Substitutions in a minibinder against a deazaflavin-dependent nitroreductase family protein

The starting design was a 73-residue helical minibinder, modelled with its first two helices lying across a largely hydrophobic surface of a deazaflavin-dependent nitroreductase family protein.

Target sequence: MEHSPDTVKPPWYLPWVNMVIIGLHHLGIAMPMPTLTVSGRKSGKPRSTPVSPYEVDGSRYVVAGYARSDWARNAEAAGRGTLTRGRHSEQVRLVALPVSERGPILREFPVKMPHGVSMFLKAGTVENASPEAFEAAAPRCAVFRIEPLG

Starting binder sequence: MSPELRRAAFYARVKAAYMAPAIRRQEDPEDLEEVIEYYASLLREYEGLSEEALEVVRELSRELFRRIREAAR

Structure prediction before any mutation:
């Protein structure tokens, strides 16, 4: 069975858990899960989402489990954002990778970010937790390289 | 109670407070367990909570979710 980008949906609890993490930050509690803030592509207003950045060969990346998510589309349109972890923030450039370059980055995800694997499985983005399944998901994922902006 | 276990309890209570509207509407107990385990995995990764503390998060989350659903009936 094949999954298309149009049929992949995140679990129902994801936006609620994201609100918990953002709410903890608003309460001044420095939970160290990173948050990426970009301009909304339609509204121009700041939009924040928790992200799991990881390194591959000295560069940092973030992944969206489906390429057409609101945050992925906002990130691509903005091309930049603010990466916040606890009390520290960094202005970053967000470079969307073409499909042909996503695979090697995606295959590292289940090894380096095992806590994020269940989200991809439940969304139907990958068939199993293997690096090979993640690499094969390149057409369905968005991958951004994080570069320093200053 | 240790400071780590107090933090664990705090994290469980904040989650329950923010998620209460969604929890009131969930019928399937496995859906509730999924969110509890996902949140625990984030706390393990980013807060580095011990397995003892994570179990406090899980058990308190189950109790709080149960109370939220009972109050809505």
């Amino acid at each position: 069975m094949e999954h298309s980008p149009d049929t992949v949906k995140p679990p129902w609890y994801l936006p609620w858990v994201n609100m918990v993490i953002i709410g903890l930050h608003h309460l001044g509690i420095a939970m160290p899960m990173p948050t990426l803030t970009v301009s909304g592509r339609k509204s121009g207003k700041p939009r924040s989402t928790p992200v799991s950045p990881y390194e591959v060969d000295g560069s940092r990346y973030v992944v969206a489990g489906y390429a057409r998510s609101d945050w992925a589309r906002n990130a691509e349109a903005a091309g930049r954002g603010t990466l916040t972890r606890g009390r520290h923030s960094e202005q970053v450039r967000l470079v969307a990778l073409p499909v042909s370059e996503r695979g090697p980055i995606l295959r590292e995800f289940p090894v380096k970010m095992p806590h994020g694997v269940s989200m991809f499985l439940k969304a139907g983005t990958v068939e199993n937790a293997s690096p090979e399944a993640f690499e094969a998901a390149a057409p369905r994922c968005a991958v951004f390289r994080i570069e320093p902006l200053g | 109670m240790s400071p780590e276990l107090r933090r664990a309890a705090f994290y469980a209570r904040v989650k329950a407070a923010y998620m209460a509207p969604a929890i009131r509407r969930q019928e399937d107990p496995e859906d509730l367990e999924e969110v509890i385990e996902y949140y625990a995995s984030l706390l393990r990764e980013y807060e580095g909570l011990s397995e003892e503390a994570l179990e406090v998060v899980r058990e308190l989350s189950r109790e709080l979710f149960r109370r939220i659903r009972e109050a809505a009936r």

The binder's first helix ran along the target's helix from Trp16 to Leu24. Its second helix reached from the target's Trp12, Tyr13 and Lys122 to His115 and the loop around Pro32. All structures and outcomes here come from computation, not measurement. Each mutant was compared with the baseline, the best design up to that point.

Changing Glu34 to Tyr, in the binder's second helix, gave a mutant that scored below the baseline. The glutamate had rested against the target's Tyr13 and formed a salt bridge with its Lys122. A neutral ring cannot keep that charge pairing, a plausible reason why the mutant had no reliable pose.

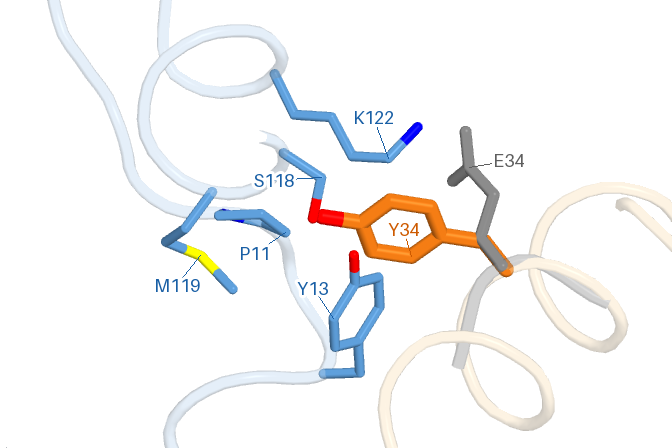
Glu34 to Tyr, overlaid on the baseline pose, with the old side chain in gray, the new one in orange and target residues including Tyr13 and Lys122 in blue. Each close-up shows one of several predicted models, with close polar atoms joined by dashes; the text follows the consensus of the predictions, so the two can differ.

Glu45 to Phe, farther along the same helix, also scored below the baseline. The glutamate had lain against the target's His115. Phenylalanine removed a charge and added bulk, but the complex was too uncertain to show what the ring did.

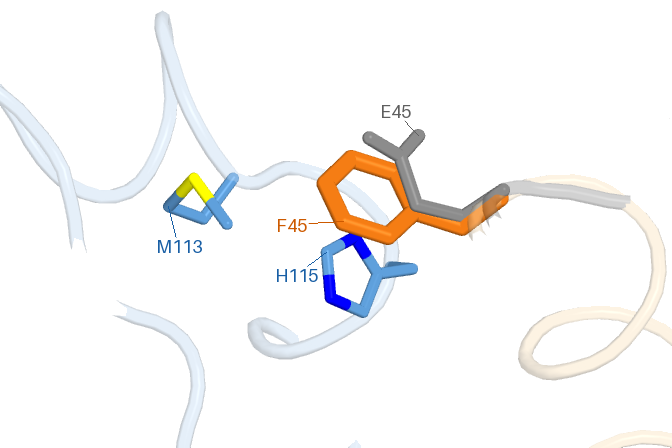
Glu45 to Phe, overlaid on the baseline pose, with the target's Met113 and His115.

With Leu42 to Ile, the binder scored about level with the baseline. Leucine, in the second helix, had touched the target's Met33 and His115; its isomer kept only Met33, while the binder's Tyr18 picked up the target's Met19. The substitution was not retained.

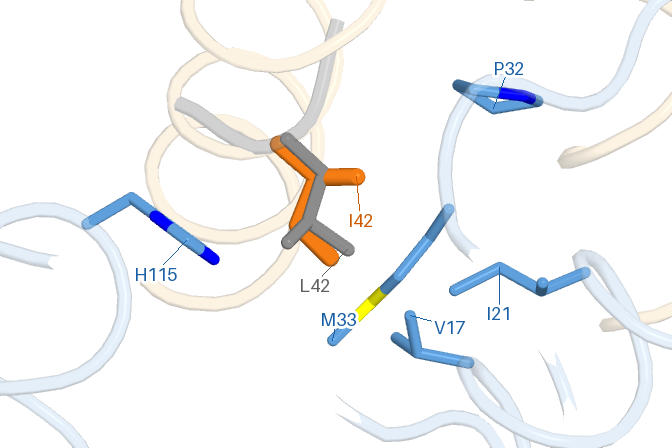
Leu42 to Ile, with the target's Val17, Ile21, Met33 and His115.

The first-helix substitution Ile23 to Phe scored below the baseline. Isoleucine had only grazed the target's Trp12. The larger ring may have been hard to accommodate, although the mutant could not be placed firmly enough to tell.

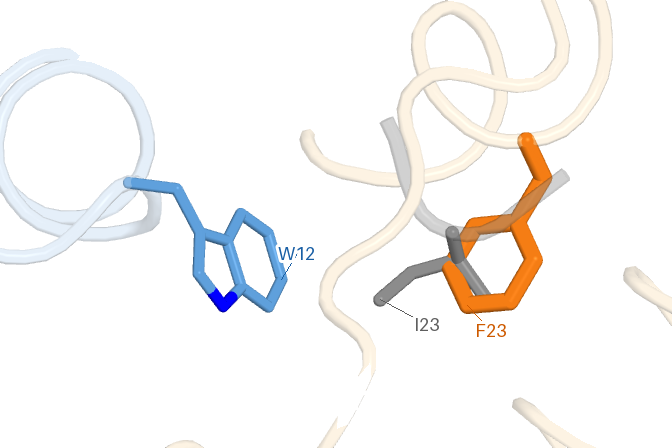
Ile23 to Phe, overlaid on the baseline pose, with the target's Trp12.

Replacing Gln26 with Lys, in the loop between the two helices, produced a score below the baseline. The neutral glutamine had leaned on the target's Trp12. Lysine brought extra length and a positive charge, and the binder's placement became uncertain.

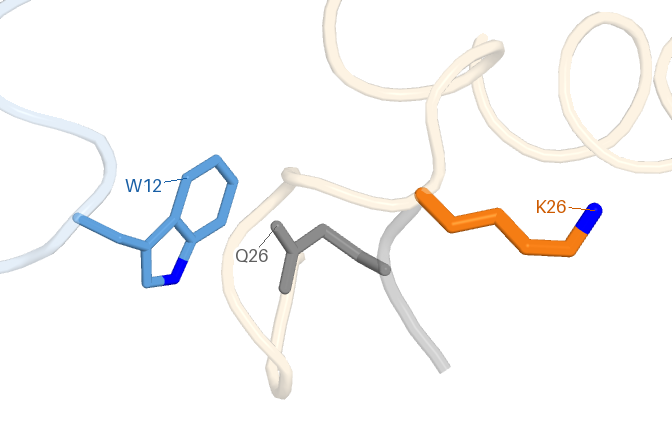
Gln26 to Lys, overlaid on the baseline pose, with the target's Trp12.

The mutant carrying Leu42 to Tyr scored below the baseline and had no dependable pose. Since leucine and isoleucine had both been tolerated beside the target's Met33, the site probably suited a compact aliphatic side chain better than a large ring with a polar tip.

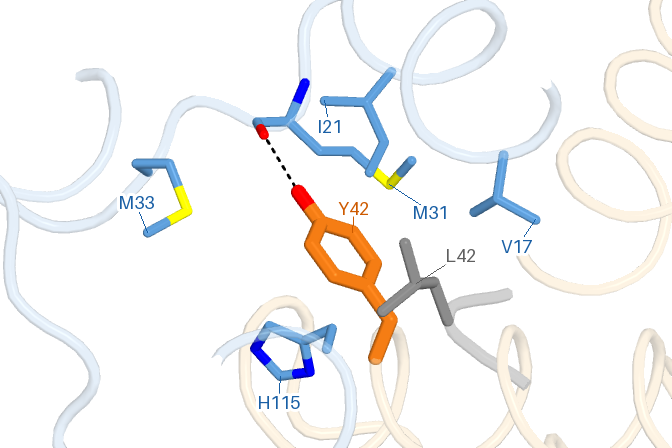
Leu42 to Tyr, with the target's Val17, Ile21, Met31, Met33 and His115.

Tyr46 to Gln scored below the baseline as well. This second-helix tyrosine had packed against the target's Pro32, Met33, Pro34 and His115 and made hydrogen bonds to Ser52 and His115. Glutamine can form hydrogen bonds but lacks the broad aromatic face, which may explain why no convincing complex emerged.

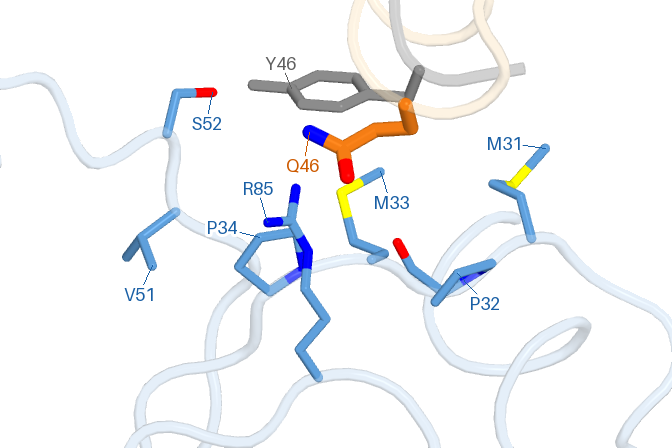
Tyr46 to Gln, with the target's Pro32, Met33, Pro34 and Ser52.

Substituting Glu45 with Tyr left the score essentially unchanged. The ring kept the contact with the target's His115 and added Met113, so an aromatic side chain could fit here. The extra contact brought no clear advantage, and the starting design remained the baseline.

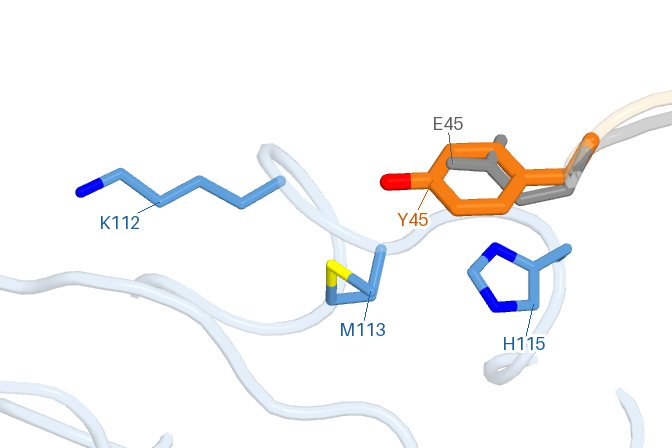
Glu45 to Tyr, with the target's Lys112, Met113 and His115.

Lys15 to Arg, in the first helix, scored below the baseline. Lysine had packed against the target's Val20. Arginine preserved the positive charge in a bulkier group beside this nonpolar residue, and the model no longer settled on a trustworthy arrangement.

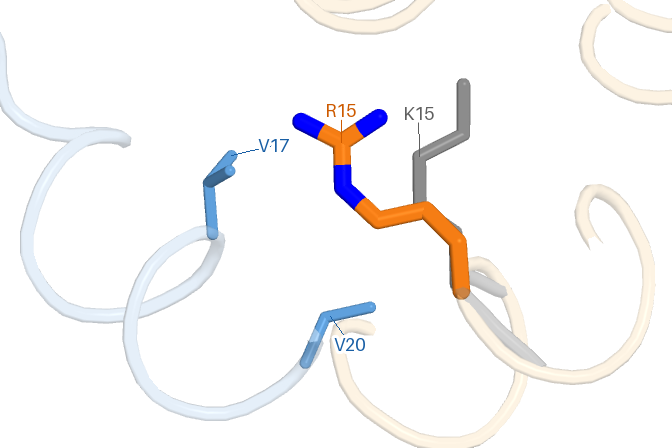
Lys15 to Arg, overlaid on the baseline pose, with the target's Val17 and Val20.

When Ala22 was changed to Met, the mutant scored below the baseline. The alanine, on the first helix, had sat against the target's Trp16. Its methyl group may have allowed a close approach that methionine obstructed, but the mutant's pose was too doubtful to confirm this.

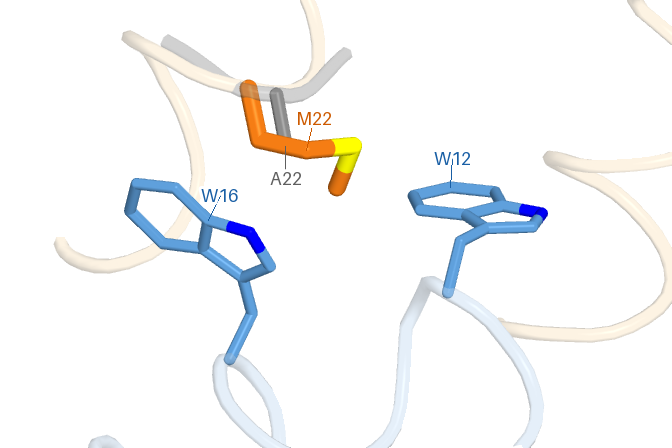
Ala22 to Met, with the target's Trp12 and Trp16.

Lys15 to Glu scored far above the baseline and was carried forward. Glutamate made only marginal contact with the target's Val20, but the binder's Tyr18 gained the target's Met19, and the binder's Met19 gained the target's Val17. Taken with the arginine result, this suggested that a shorter or negatively charged side chain let the helix seat better. The residue's own contacts did not explain so large a gain.

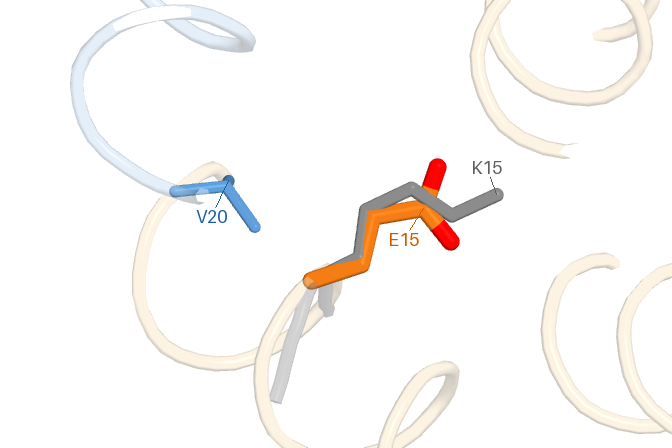
Lys15 to Glu, with the target's Val20.

Tried again in the Glu15 background, Glu45 to Phe scored above the baseline and was kept. The ring packed against the target's Met113 as well as His115, and the binder's Tyr11 gained a contact with the target's Met31. Methionine and histidine both make good partners for an aromatic face. Because the same substitution had scored below the starting design, its benefit apparently depended on Glu15, perhaps through a better-seated binder.

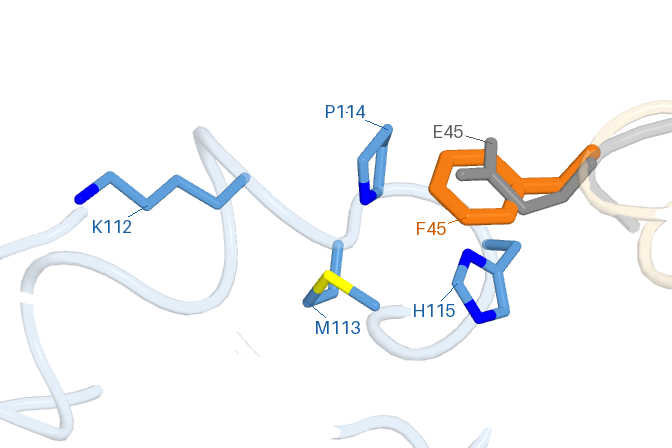
Glu45 to Phe, with the target's Lys112, Met113, Pro114 and His115.

Phe10 to Leu, in the first helix, gave a score above the baseline and joined the retained substitutions. Both side chains packed against the target's Ile29, but the neighboring binder residue Tyr11 now formed a hydrogen bond to the backbone of the target's Ala30. The smaller leucine may have preserved the hydrophobic contact while letting the tyrosine reach that loop.

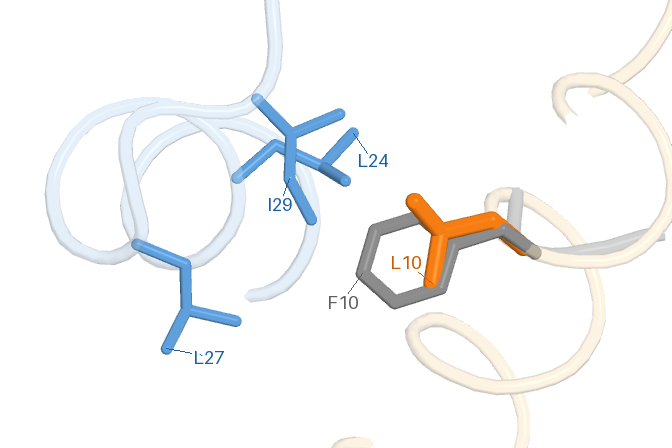
Phe10 to Leu, with the target's Leu24, Leu27 and Ile29.

The second-helix substitution Glu47 to Phe scored far below the baseline. Like glutamate, phenylalanine touched the target's Pro32. However, the binder's Tyr11 lost its hydrogen bond to the target's Ala30, and both Tyr11 and the binder's Leu43 lost contact with the target's Met31. The ring seemed to disturb the fit around this loop without adding a partner of its own.

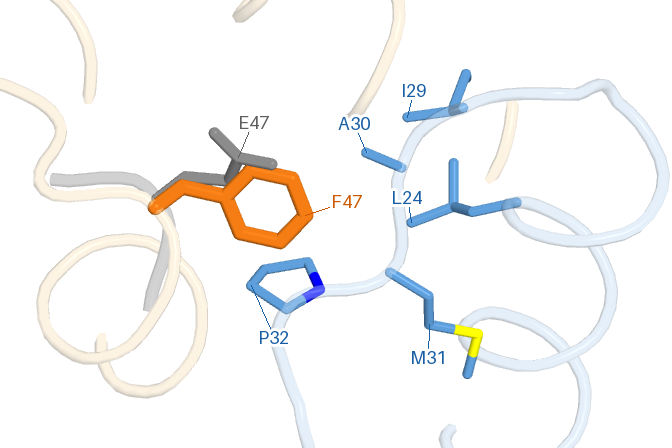
Glu47 to Phe, with the target's Ile29, Ala30, Met31 and Pro32.

Leu42 to Ile, now combined with Leu10, Glu15 and Phe45, scored above the baseline and was adopted. Leucine had packed against the target's Met33, whereas isoleucine only brushed Val17, Ile21, Met31, Met33 and His115. The binder's Tyr11 and Tyr46 both lost contact with the target's Met31, and Tyr46 lost its hydrogen bond to His115. These changes offered no evident reason for the gain from a substitution that had been neutral in the starting design.

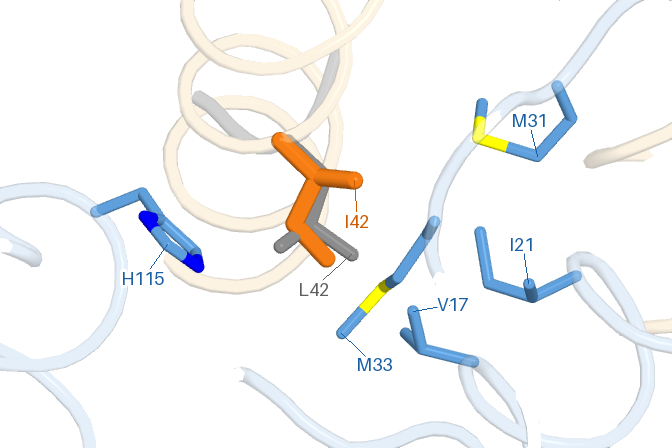
Leu42 to Ile, with the target's Val17, Ile21, Met31, Met33 and His115.

Changing Tyr11 to Phe sent the score far below the baseline. The ring still packed against the target's Leu24 and Ile29 and touched Ala30, but the hydrogen bond to the Ala30 backbone was gone. Elsewhere, the binder's Glu34 gained a hydrogen bond to the target's Tyr13, while the binder's Asp31 and Phe45 lost the target's Trp12 and Pro114, respectively. As only a hydroxyl had been removed, that group probably helped hold the binder in register.

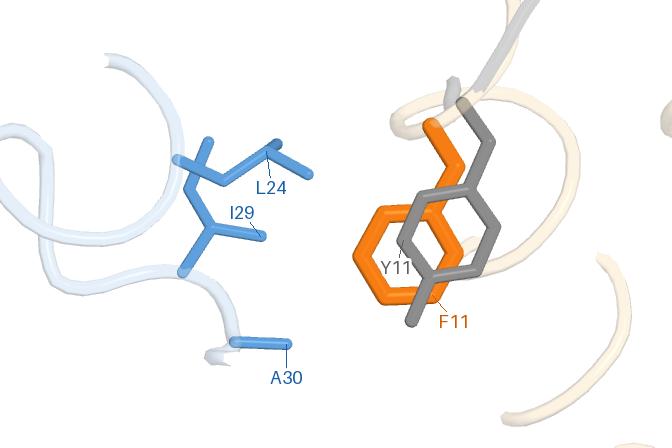
Tyr11 to Phe, with the target's Leu24, Ile29 and Ala30.

The Val35 to Trp mutant scored far below the baseline. This second-helix position touched the target's Trp12 and Tyr13 both before and after. The binder's Asp31 gained a backbone hydrogen bond with the target's Trp12, and its Ile42 gained the target's Met33. However, the binder's Met19 lost the target's Val17, and its Tyr46 lost the hydrogen bond to the target's Ser52. The bulky indole probably shifted the helices at the expense of these contacts.

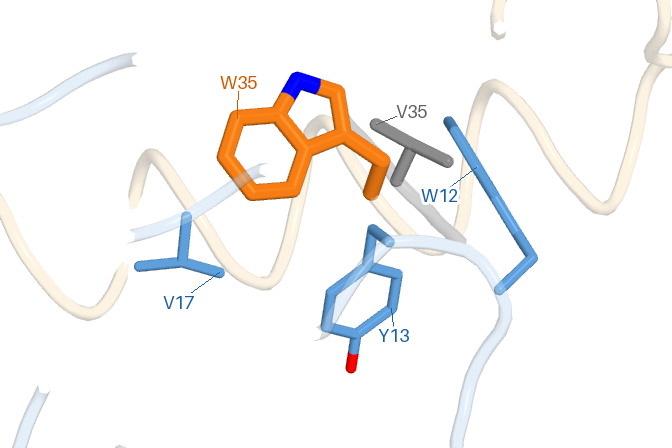
Val35 to Trp, with the target's Trp12, Tyr13 and Val17.

The best design therefore combined Phe10 to Leu, Lys15 to Glu, Leu42 to Ile and Glu45 to Phe. It scored far above the starting design, and its interface was predicted with confidence.

Final binder sequence: MSPELRRAALYARVEAAYMAPAIRRQEDPEDLEEVIEYYASILRFYEGLSEEALEVVRELSRELFRRIREAAR

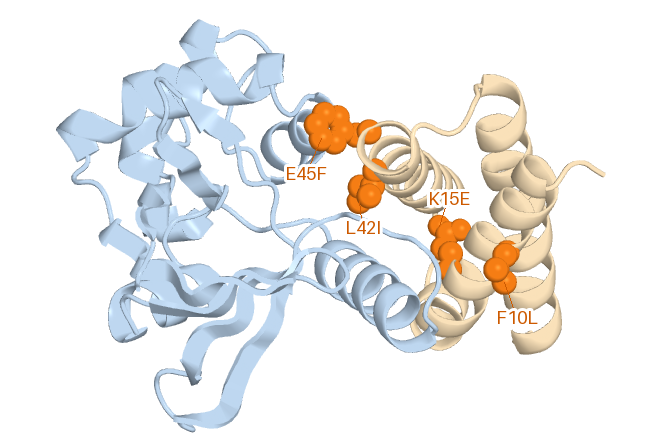
The whole final complex, with the target in pale blue, the binder in pale orange and the side chains that differ from the start as orange spheres.

Overall, the predictions favored a hydrophobic binder face with a few well-placed polar groups. Tyrosines at binder positions 11 and 46 combined ring packing with hydrogen bonds to the target's Ala30 backbone and Ser52, and Glu34 paired with the target's Lys122. The binder's Tyr18, Met19 and Tyr38 covered the target helix around Val17 and Val20, although they were never varied. Binder position 15 favored glutamate over either basic residue. With that in place, the models preferred Phe45 against the target's Met113 and His115, Leu10 against its Ile29, and then Ile42 near its Met33.

The predictions argued against larger side chains at binder positions 22, 23 and 35, near the target's Trp12 and Trp16, against lysine at 26, and against aromatic rings at 34, 42 and 47. They also disfavored losing the hydroxyl of the binder's Tyr11 or the ring of its Tyr46.